The starting design is a helical minibinder of 94 residues, set against the helices of an Hpt domain protein from Rhodobacterales. Nothing here has been assayed: the structures and all effects on binding are a model's predictions.

Target sequence: MNRTFPIESALIAALDAGDFVRRHGNSLSELLHMIAGDCGLDLYCEAERLLDGLSPDPVGVGRAVREMRDLLADADAPADRYAAALRWHGARLTDLASRLPA

Starting design: SSEEVEVAVEVAEKYLGDMSPEEVEEIAREEAEELLERLGVEVPDEEQEKLVDVIFVIAVFEKSGIPFEEMTEEEQDALGEAMDFYVMFLARAQ

This is the structural model for those sequences.
């Protein structure tokens, strides 16, 4: 085995993050907007830009995924009705982050 | 839809020993009714039943305690579809 395995795994994780955003981005962007308004939406849009393409940069993707994860984790859950969605998205982003370079 | 509900029923039967799927559905129906009342919205009966199904799916997975990474792909998909519907429903209803 050689150094290319970790790079290929990170690229796969970056592509998986892109797939997650394509499937669940409407709900994720809504949550980020609810939490942080335009700043949350800007963060989502930057992440979407980094994920768009055939060879996303795993380091940039990892930064964006971790920023979104951290914003969701800092959310006050003043409305219980969003708590489950915050937890689910947080868990998904945490899993993706664990597979992406720091 | 009914595929996500079937997945959640299997999870409830396997993991929620003290509660039947029917008990969780009753709770989900009460939560859906309370939510609609608090939001002040009326929806067609079919959409209300969909909301009940969505809340049921979410409740089953939360009560199960299964970590996301231990869920099967089918379970992950069912929960994800329910979460998407739920968030977009709340956003639309204000």
């Amino acid at each position: 085995m050689n150094r290319t395995f970790p790079i290929e795994s990170a690229l796969i994780a970056a592509l998986d993050a892109g797939d997650f955003v394509r499937r669940h981005g409407n709900s994720l962007s809504e949550l980020l907007h609810m939490i942080a308004g335009d700043c949350g939406l800007d963060l989502y849009c930057e992440a979407e830009r980094l994920l768009d393409g055939l060879s996303p940069d795993p380091v940039g993707v990892g930064r964006a995924v971790r920023e979104m994860r951290d914003l969701l984790a800092d959310a006050d859950a003043p409305a219980d009705r969003y708590a489950a969605a915050l937890r689910w998205h947080g868990a998904r982003l945490t899993d993706l982050a664990s597979r992406l370079p720091a | 839809s009914s595929e996500e509900v079937e997945v959640a029923v299997e999870v409830a039967e396997k993991y929620l020993g003290d509660m039947s799927p029917e008990e969780v559905e009753e709770i989900a129906r009460e939560e859906a009714e309370e939510l609609l009342e608090r939001l002040g919205v009326e929806v067609p009966d079919e959409e209300q039943e969909k909301l009940v199904d969505v809340i049921f799916v979410i409740a089953v997975f939360e009560k199960s305690g299964i970590p996301f990474e231990e869920m099967t792909e089918e379970e992950q998909d069912a929960l994800g579809e329910a979460m998407d519907f739920y968030v977009m429903f709340l956003a639309r209803a204000q």

The binder's fourth helix supplies most of the interface. Its Asp77 and Glu81 form salt bridges with target Arg23, and its Asp84 hydrogen-bonds to target His24 and Ser27. Along the same helix, Met83 lies against target Ala84, Ala85 and Trp88, while Tyr86 meets target Arg81 and Leu90 meets both Arg81 and Tyr82. From a nearby loop, binder Phe68 rests on target Trp88 and Arg92.

The first trial makes the mutation p.Asp84Asn in the fourth helix. Benchmarked against the starting design, the variant ranks higher for predicted binding. The neutral amide gives up the aspartate's hydrogen bonds to target His24 and Ser27 and only grazes Asn26 and Ser27, so the contacts do not explain the gain. This variant becomes the running best.

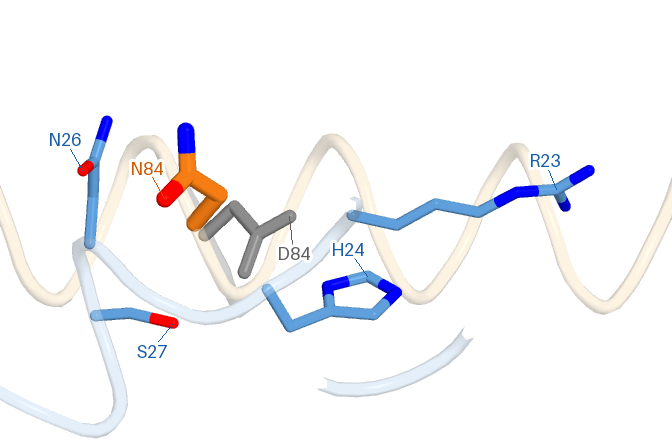
The p.Asp84Asn site, with the old side chain in gray, the new one in orange, and target Arg23, His24, Asn26 and Ser27 in blue. Each close-up shows one of several predicted models, with close polar atoms joined by dashes; a bond that most other predictions lack is treated as absent in the text.

Taken together, p.Val7Thr and p.Glu81Asp appear to favor binding in the model. Position 7, in the first helix, has no lasting contact with the target. Binder Glu81 has none in the running best either, whereas the shorter aspartate forms a salt bridge with target Arg23. That bridge may help, but the mutations are not tested separately, and packing elsewhere also changes, with binder Phe61 gaining target Trp88 as Leu79 loses it. Both mutations are carried forward.

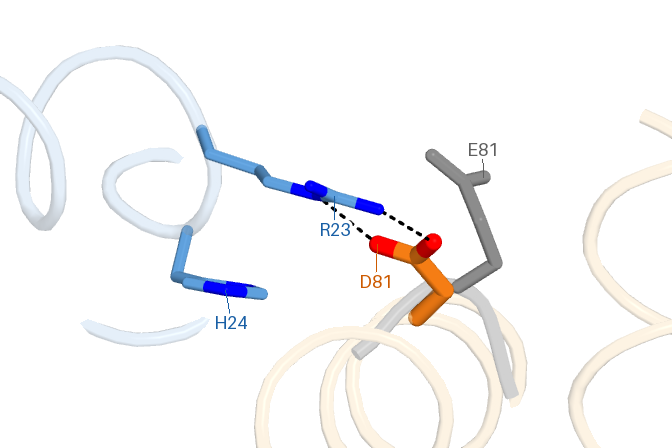
The p.Glu81Asp site beside target Arg23 and His24.

Given p.Leu35Asp and p.Leu90Phe, predicted binding drops sharply. In the second helix, Asp35 turns a glancing contact with target Arg81 into a salt bridge. In the fourth, Phe90 merely brushes target Tyr82, where leucine sat against both Arg81 and Tyr82. The rigid ring may fit poorly, at a cost the new charge pair cannot repay. Neither mutation is kept.

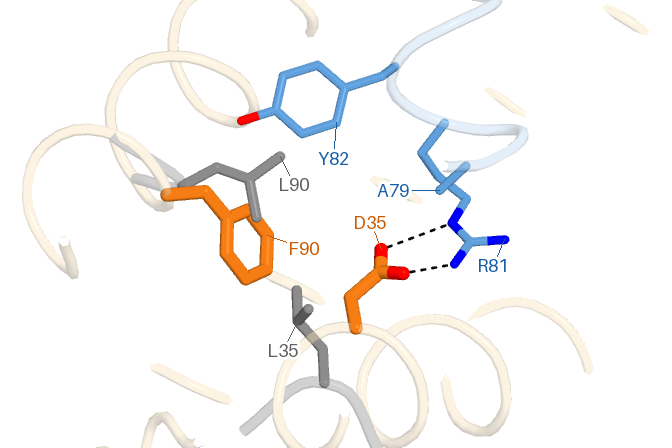
Mutations p.Leu90Phe and p.Leu35Asp with target Ala79, Arg81 and Tyr82.

Carrying p.Leu90Ala and p.Gln94Ser, the binder is expected to bind the target much less readily. Ala90 still touches target Tyr82 but no longer reaches Arg81, and the binder's last residue loses its hydrogen bond to Tyr82. Shortening both side chains probably leaves this patch poorly covered, and the running best stands.

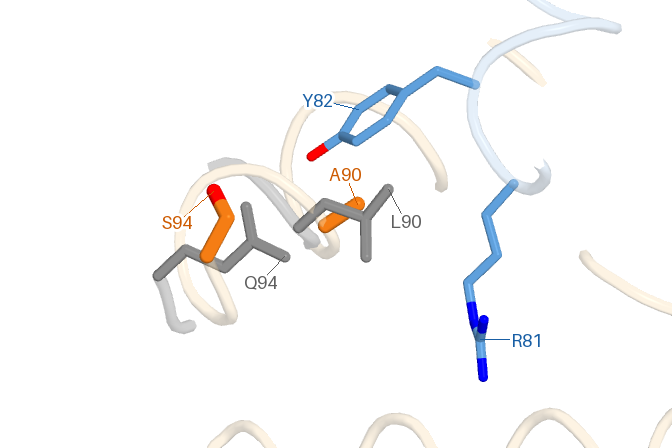
Mutations p.Leu90Ala and p.Gln94Ser with target Arg81 and Tyr82.

Benchmarked against the running best, the variant with p.Phe68Met and p.Leu90Val ranks about equally for predicted binding. In the loop, methionine covers target Trp88, Ala91 and Arg92 as phenylalanine did, suggesting that a ring is dispensable there. Val90 keeps target Tyr82 and loses Arg81, which binder Glu31, Ile58 and Glu62 now engage, perhaps in compensation. The pair is not adopted.

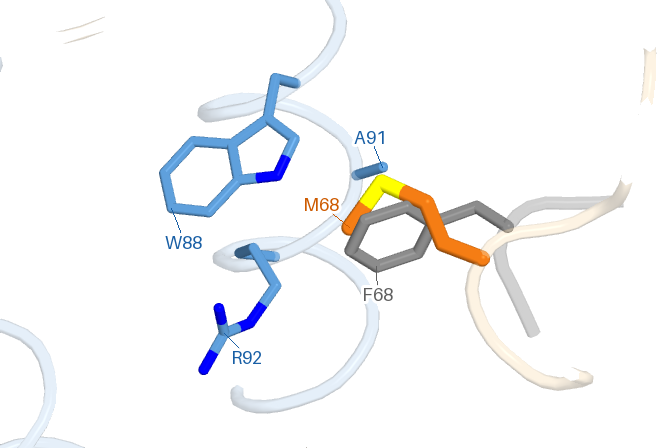
The p.Phe68Met site against target Trp88, Ala91 and Arg92.

Taken as a pair, p.Glu62Arg and p.Asp77Glu appear to disfavor modelled binding strongly. In the third helix, Glu62 lay against target Ala84, while arginine only skims Arg87, a like charge that may repel it. In the fourth, Glu77 preserves the salt bridges to target Arg23 and Arg92 and the hydrogen bond to His24, but loses the aspartate's close packing against Arg23. The binder also shifts on the target. Either mutation could be responsible, and both are discarded.

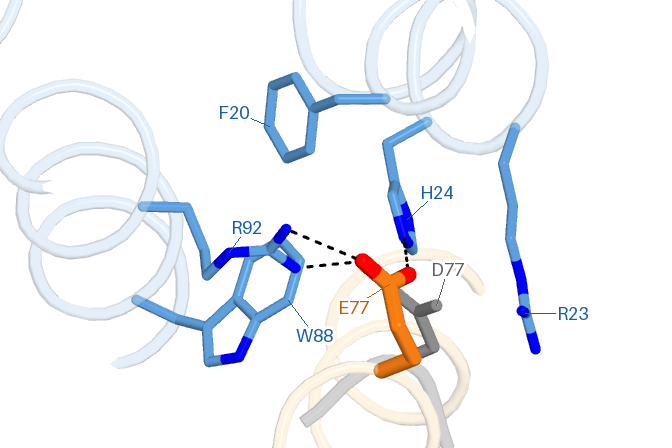
The p.Asp77Glu site among target Phe20, Arg23, His24, Trp88 and Arg92.

With p.Glu62Tyr and p.Gln76Val, computed binding drops. Binder position 62 trades target Ala84 for Arg87. In the fourth helix, Gln76 made a backbone hydrogen bond with target Trp88 and leaned on Arg92, whereas the valine variant lacks that bond and hardly reaches Arg92. A short, branched side chain may be a poor substitute here, although its effect cannot be separated from that of the tyrosine. The running best is unchanged.

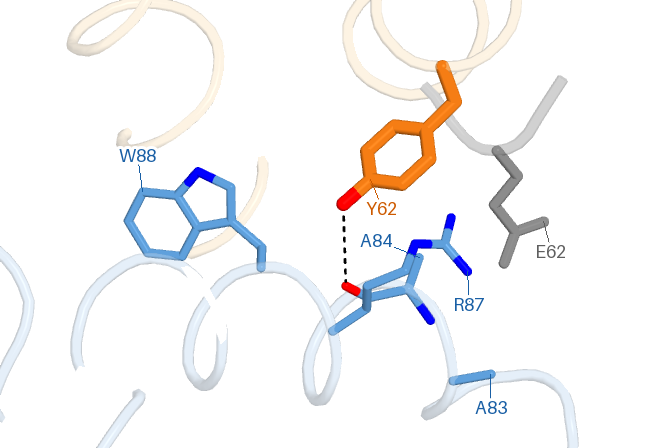
The p.Glu62Tyr site near target Ala83, Ala84, Arg87 and Trp88.

Bearing p.Tyr86Trp and p.Leu90Tyr, the binder is predicted to bind far less readily. The original residues, a helical turn apart, share target Arg81, with Leu90 also touching Tyr82. The variant cannot be placed reliably on the target, so its contacts are unknown. Crowding by two enlarged neighbors is a plausible cause, and neither is retained.

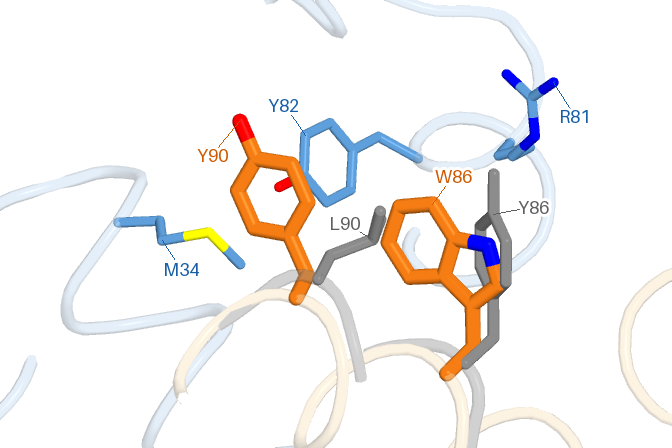
Mutations p.Leu90Tyr and p.Tyr86Trp with target Met34, Arg81 and Tyr82.

Compared with the running best, the variant with p.Val11Leu and p.Tyr86Glu ranks far lower for predicted binding. Position 11, in the first helix, stays out of the interface. Glu86 lies along target Arg81 as tyrosine did and adds a salt bridge, but binder Phe61 loses target Arg87 and Trp88, and binder Asp77 loses its bond to His24. An aromatic face may suit this arginine better than an opposite charge, though Leu11 could also disturb the binder's fold. Both mutations are set aside.

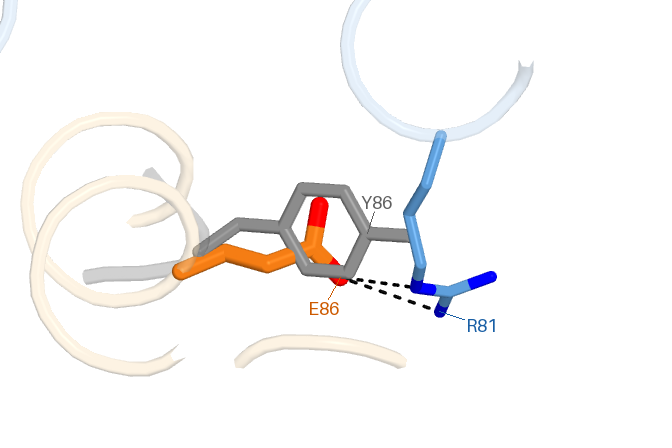
The p.Tyr86Glu site beside target Arg81.

Taken together, p.Gly80Leu and p.Asp81Tyr appear to weigh heavily against binding in the model. In the running best's fourth helix, Gly80 lightly touches target His24 and Trp88, and Asp81 pairs with Arg23. No dependable arrangement emerges for the variant. Leucine may need room that glycine left free, and tyrosine cannot replace the lost negative charge. Neither goes forward.

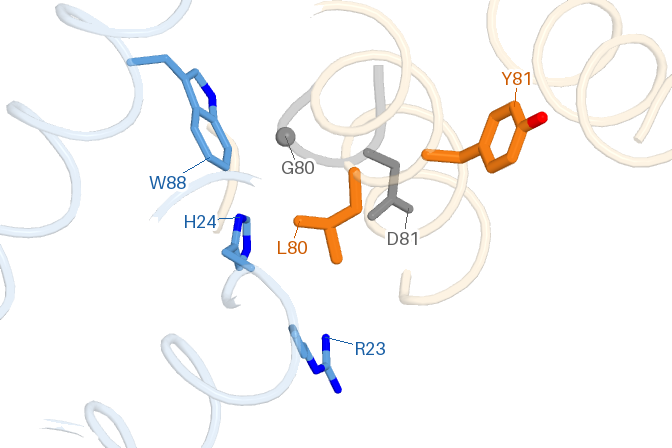
Mutations p.Gly80Leu and p.Asp81Tyr with target Arg23, His24 and Trp88.

Given p.Leu35Tyr and p.Tyr86Glu, predicted binding falls steeply. Binder Tyr35 settles against target Arg81, which leucine only brushed, and Glu86 again adds a salt bridge to it, while binder Phe61 loses target Trp88. Because p.Tyr86Glu fares badly with two different partners, removal of the ring at position 86 is the likeliest cause. Extra contacts around Arg81 do not rescue the variant, and it is dropped.

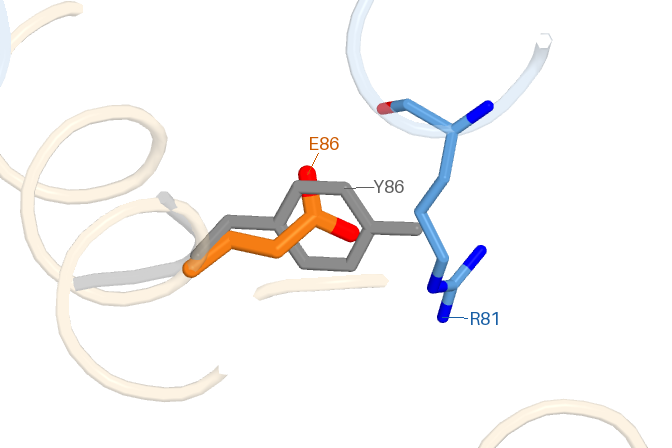
Target Arg81 and the binder mutation p.Tyr86Glu.

With p.Glu62Asp alone, the binder is expected to bind about as before. The shorter acid exchanges packing against target Ala84 for a salt bridge with Arg87. The trade seems roughly even, perhaps because surface charges are already well served by water. The running best keeps Glu62.

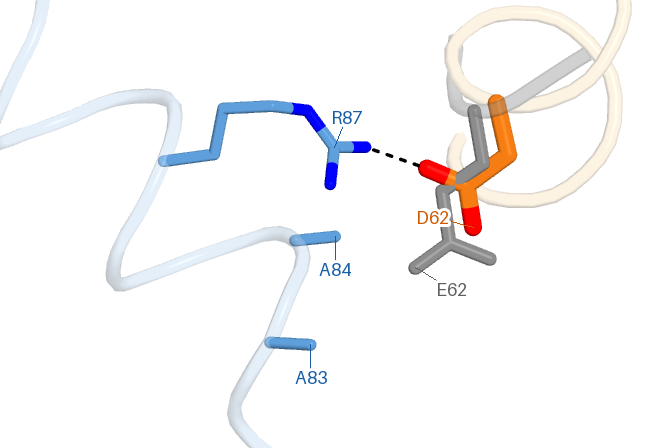
The p.Glu62Asp site near target Ala83, Ala84 and Arg87.

Benchmarked against the running best, the variant with p.Met83Leu and p.Asn84Asp ranks higher for predicted binding. Leu83 covers the same target Ala84, Ala85 and Trp88 as methionine, with a less flexible side chain. Binder Asn84, which in the current running best hydrogen-bonds to target His24, Ser27 and the Arg23 backbone, reverts to an aspartate that bonds to His24, Ser27 and His89. Binder Leu79 also regains target Trp88 as Phe61 leaves it. Since asparagine was preferred in the first trial, the leucine may supply the gain, or the preference at 84 may depend on its neighbors. Both mutations are carried forward.

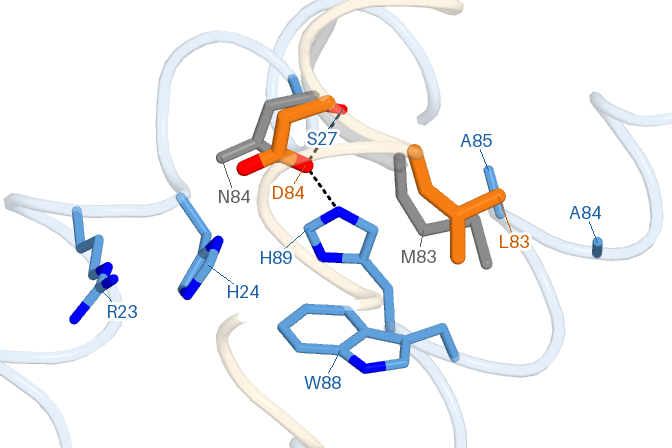
Mutations p.Asn84Asp and p.Met83Leu with target Arg23, His24, Ser27, Ala84, Ala85, Trp88 and His89.

Taken on its own, p.Leu90Met appears neutral for modelled binding. Leucine in the new running best rests on target Tyr82, and methionine does likewise. A pliable nonpolar side chain of similar size seems to serve equally well, and Leu90 stays.

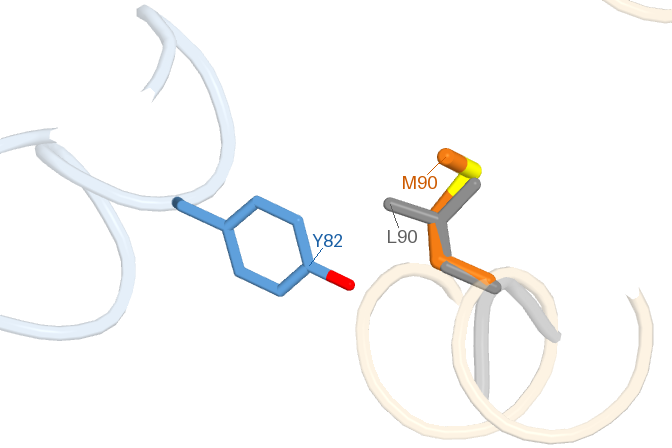
The p.Leu90Met site against target Tyr82.

Given p.Leu83Glu, computed binding drops sharply. Glutamate still touches target Ala84 and Ala85 but loses leucine's contact with Trp88. This mutation is tested alone, so the loss belongs to position 83. A carboxylate probably sheds water on this nonpolar patch without finding a partner in return. Leucine is retained.

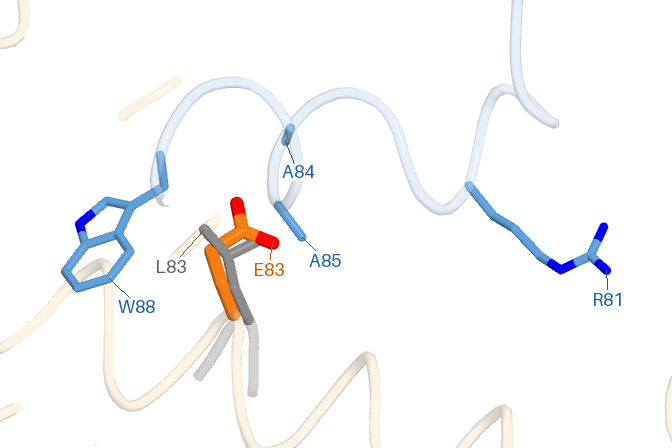
The p.Leu83Glu site among target Arg81, Ala84, Ala85 and Trp88.

Carrying p.Asp84Ala and p.Ala91Gln, the binder is predicted to bind much less readily. Ala84 cannot make the aspartate's hydrogen bonds to target His24, Ser27 and His89, and binder Val87 loses target Tyr82. Near the end of the fourth helix, Gln91 meets target Glu30 as alanine did. The missing polar network is the more evident explanation, though the glutamine may contribute. Neither mutation is kept.

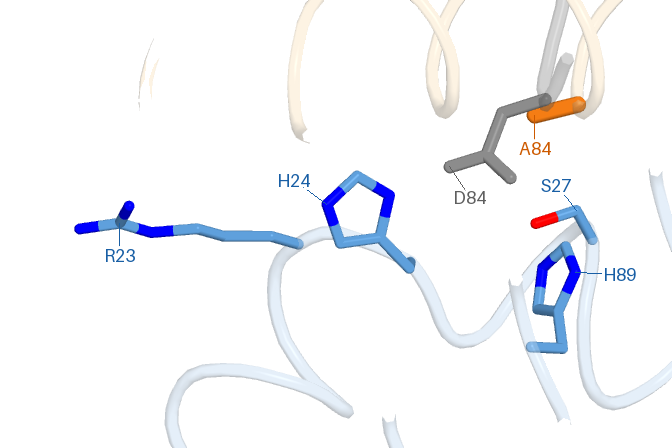
The p.Asp84Ala site with target Arg23, His24, Ser27 and His89.

Set against the running best, the variant with p.Tyr15Ala and p.Asp81Asn ranks about equally for predicted binding. Position 15, in the first helix, has no lasting target contact in either form. Binder Asn81 gives up the salt bridge to target Arg23 and only grazes His24. That bridge therefore seems dispensable in this setting, a caution against crediting it alone for the second trial's gain. The pair is not adopted.

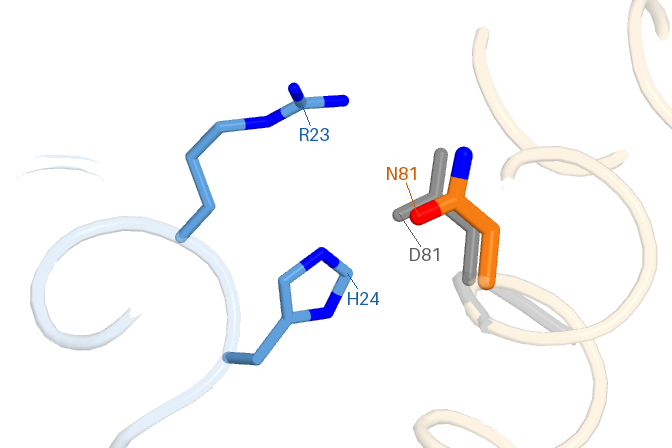
The p.Asp81Asn site beside target Arg23 and His24.

The best design overall is the one produced by p.Met83Leu with p.Asn84Asp. It differs from the start by p.Val7Thr, p.Glu81Asp and p.Met83Leu, position 84 having returned to aspartate. It ranks far above the start for predicted binding, and its interface is modelled with confidence.

Final design: SSEEVETAVEVAEKYLGDMSPEEVEEIAREEAEELLERLGVEVPDEEQEKLVDVIFVIAVFEKSGIPFEEMTEEEQDALGDALDFYVMFLARAQ

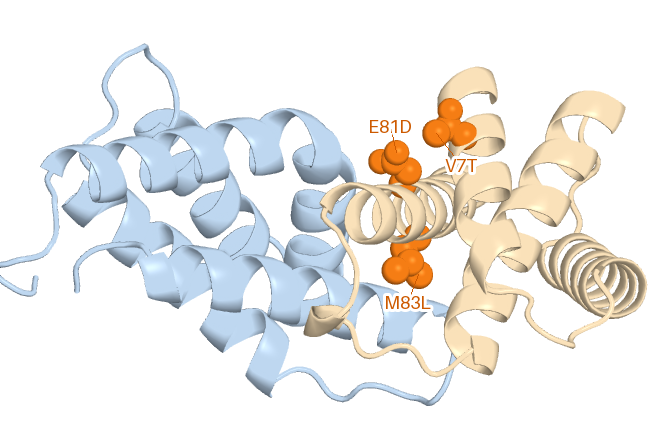
The final complex, with the target in pale blue, the binder in pale orange and the side chains that differ from the start as orange spheres.

The predictions favor a binder whose fourth helix matches neighboring nonpolar and polar patches on the target. Binder position 83 calls for a nonpolar side chain such as leucine against target Ala84, Ala85 and Trp88. Position 84 is best served by a compact hydrogen-bonding residue, aspartate or asparagine, facing target His24 and Ser27. Tyrosine is favored at 86, against target Arg81, and a medium nonpolar residue at 90, against Tyr82, where leucine, methionine and apparently valine all serve.

Around this core, the best design keeps Asp77 between target Arg23 and Arg92, along with Gln76 and the small Gly80. There is more latitude at binder positions 62 (either acid), 68 (phenylalanine or methionine) and 81 (aspartate or asparagine). The clearest thing to avoid is a negative charge at 83. Paired trials also argue, less directly, against alanine at 84 or 90, glutamate at 86, aromatic rings at 90, and bulky residues at 62 or 80. An added salt bridge does not by itself improve predicted binding to this arginine-rich surface, where the fit of each side chain seems to matter more.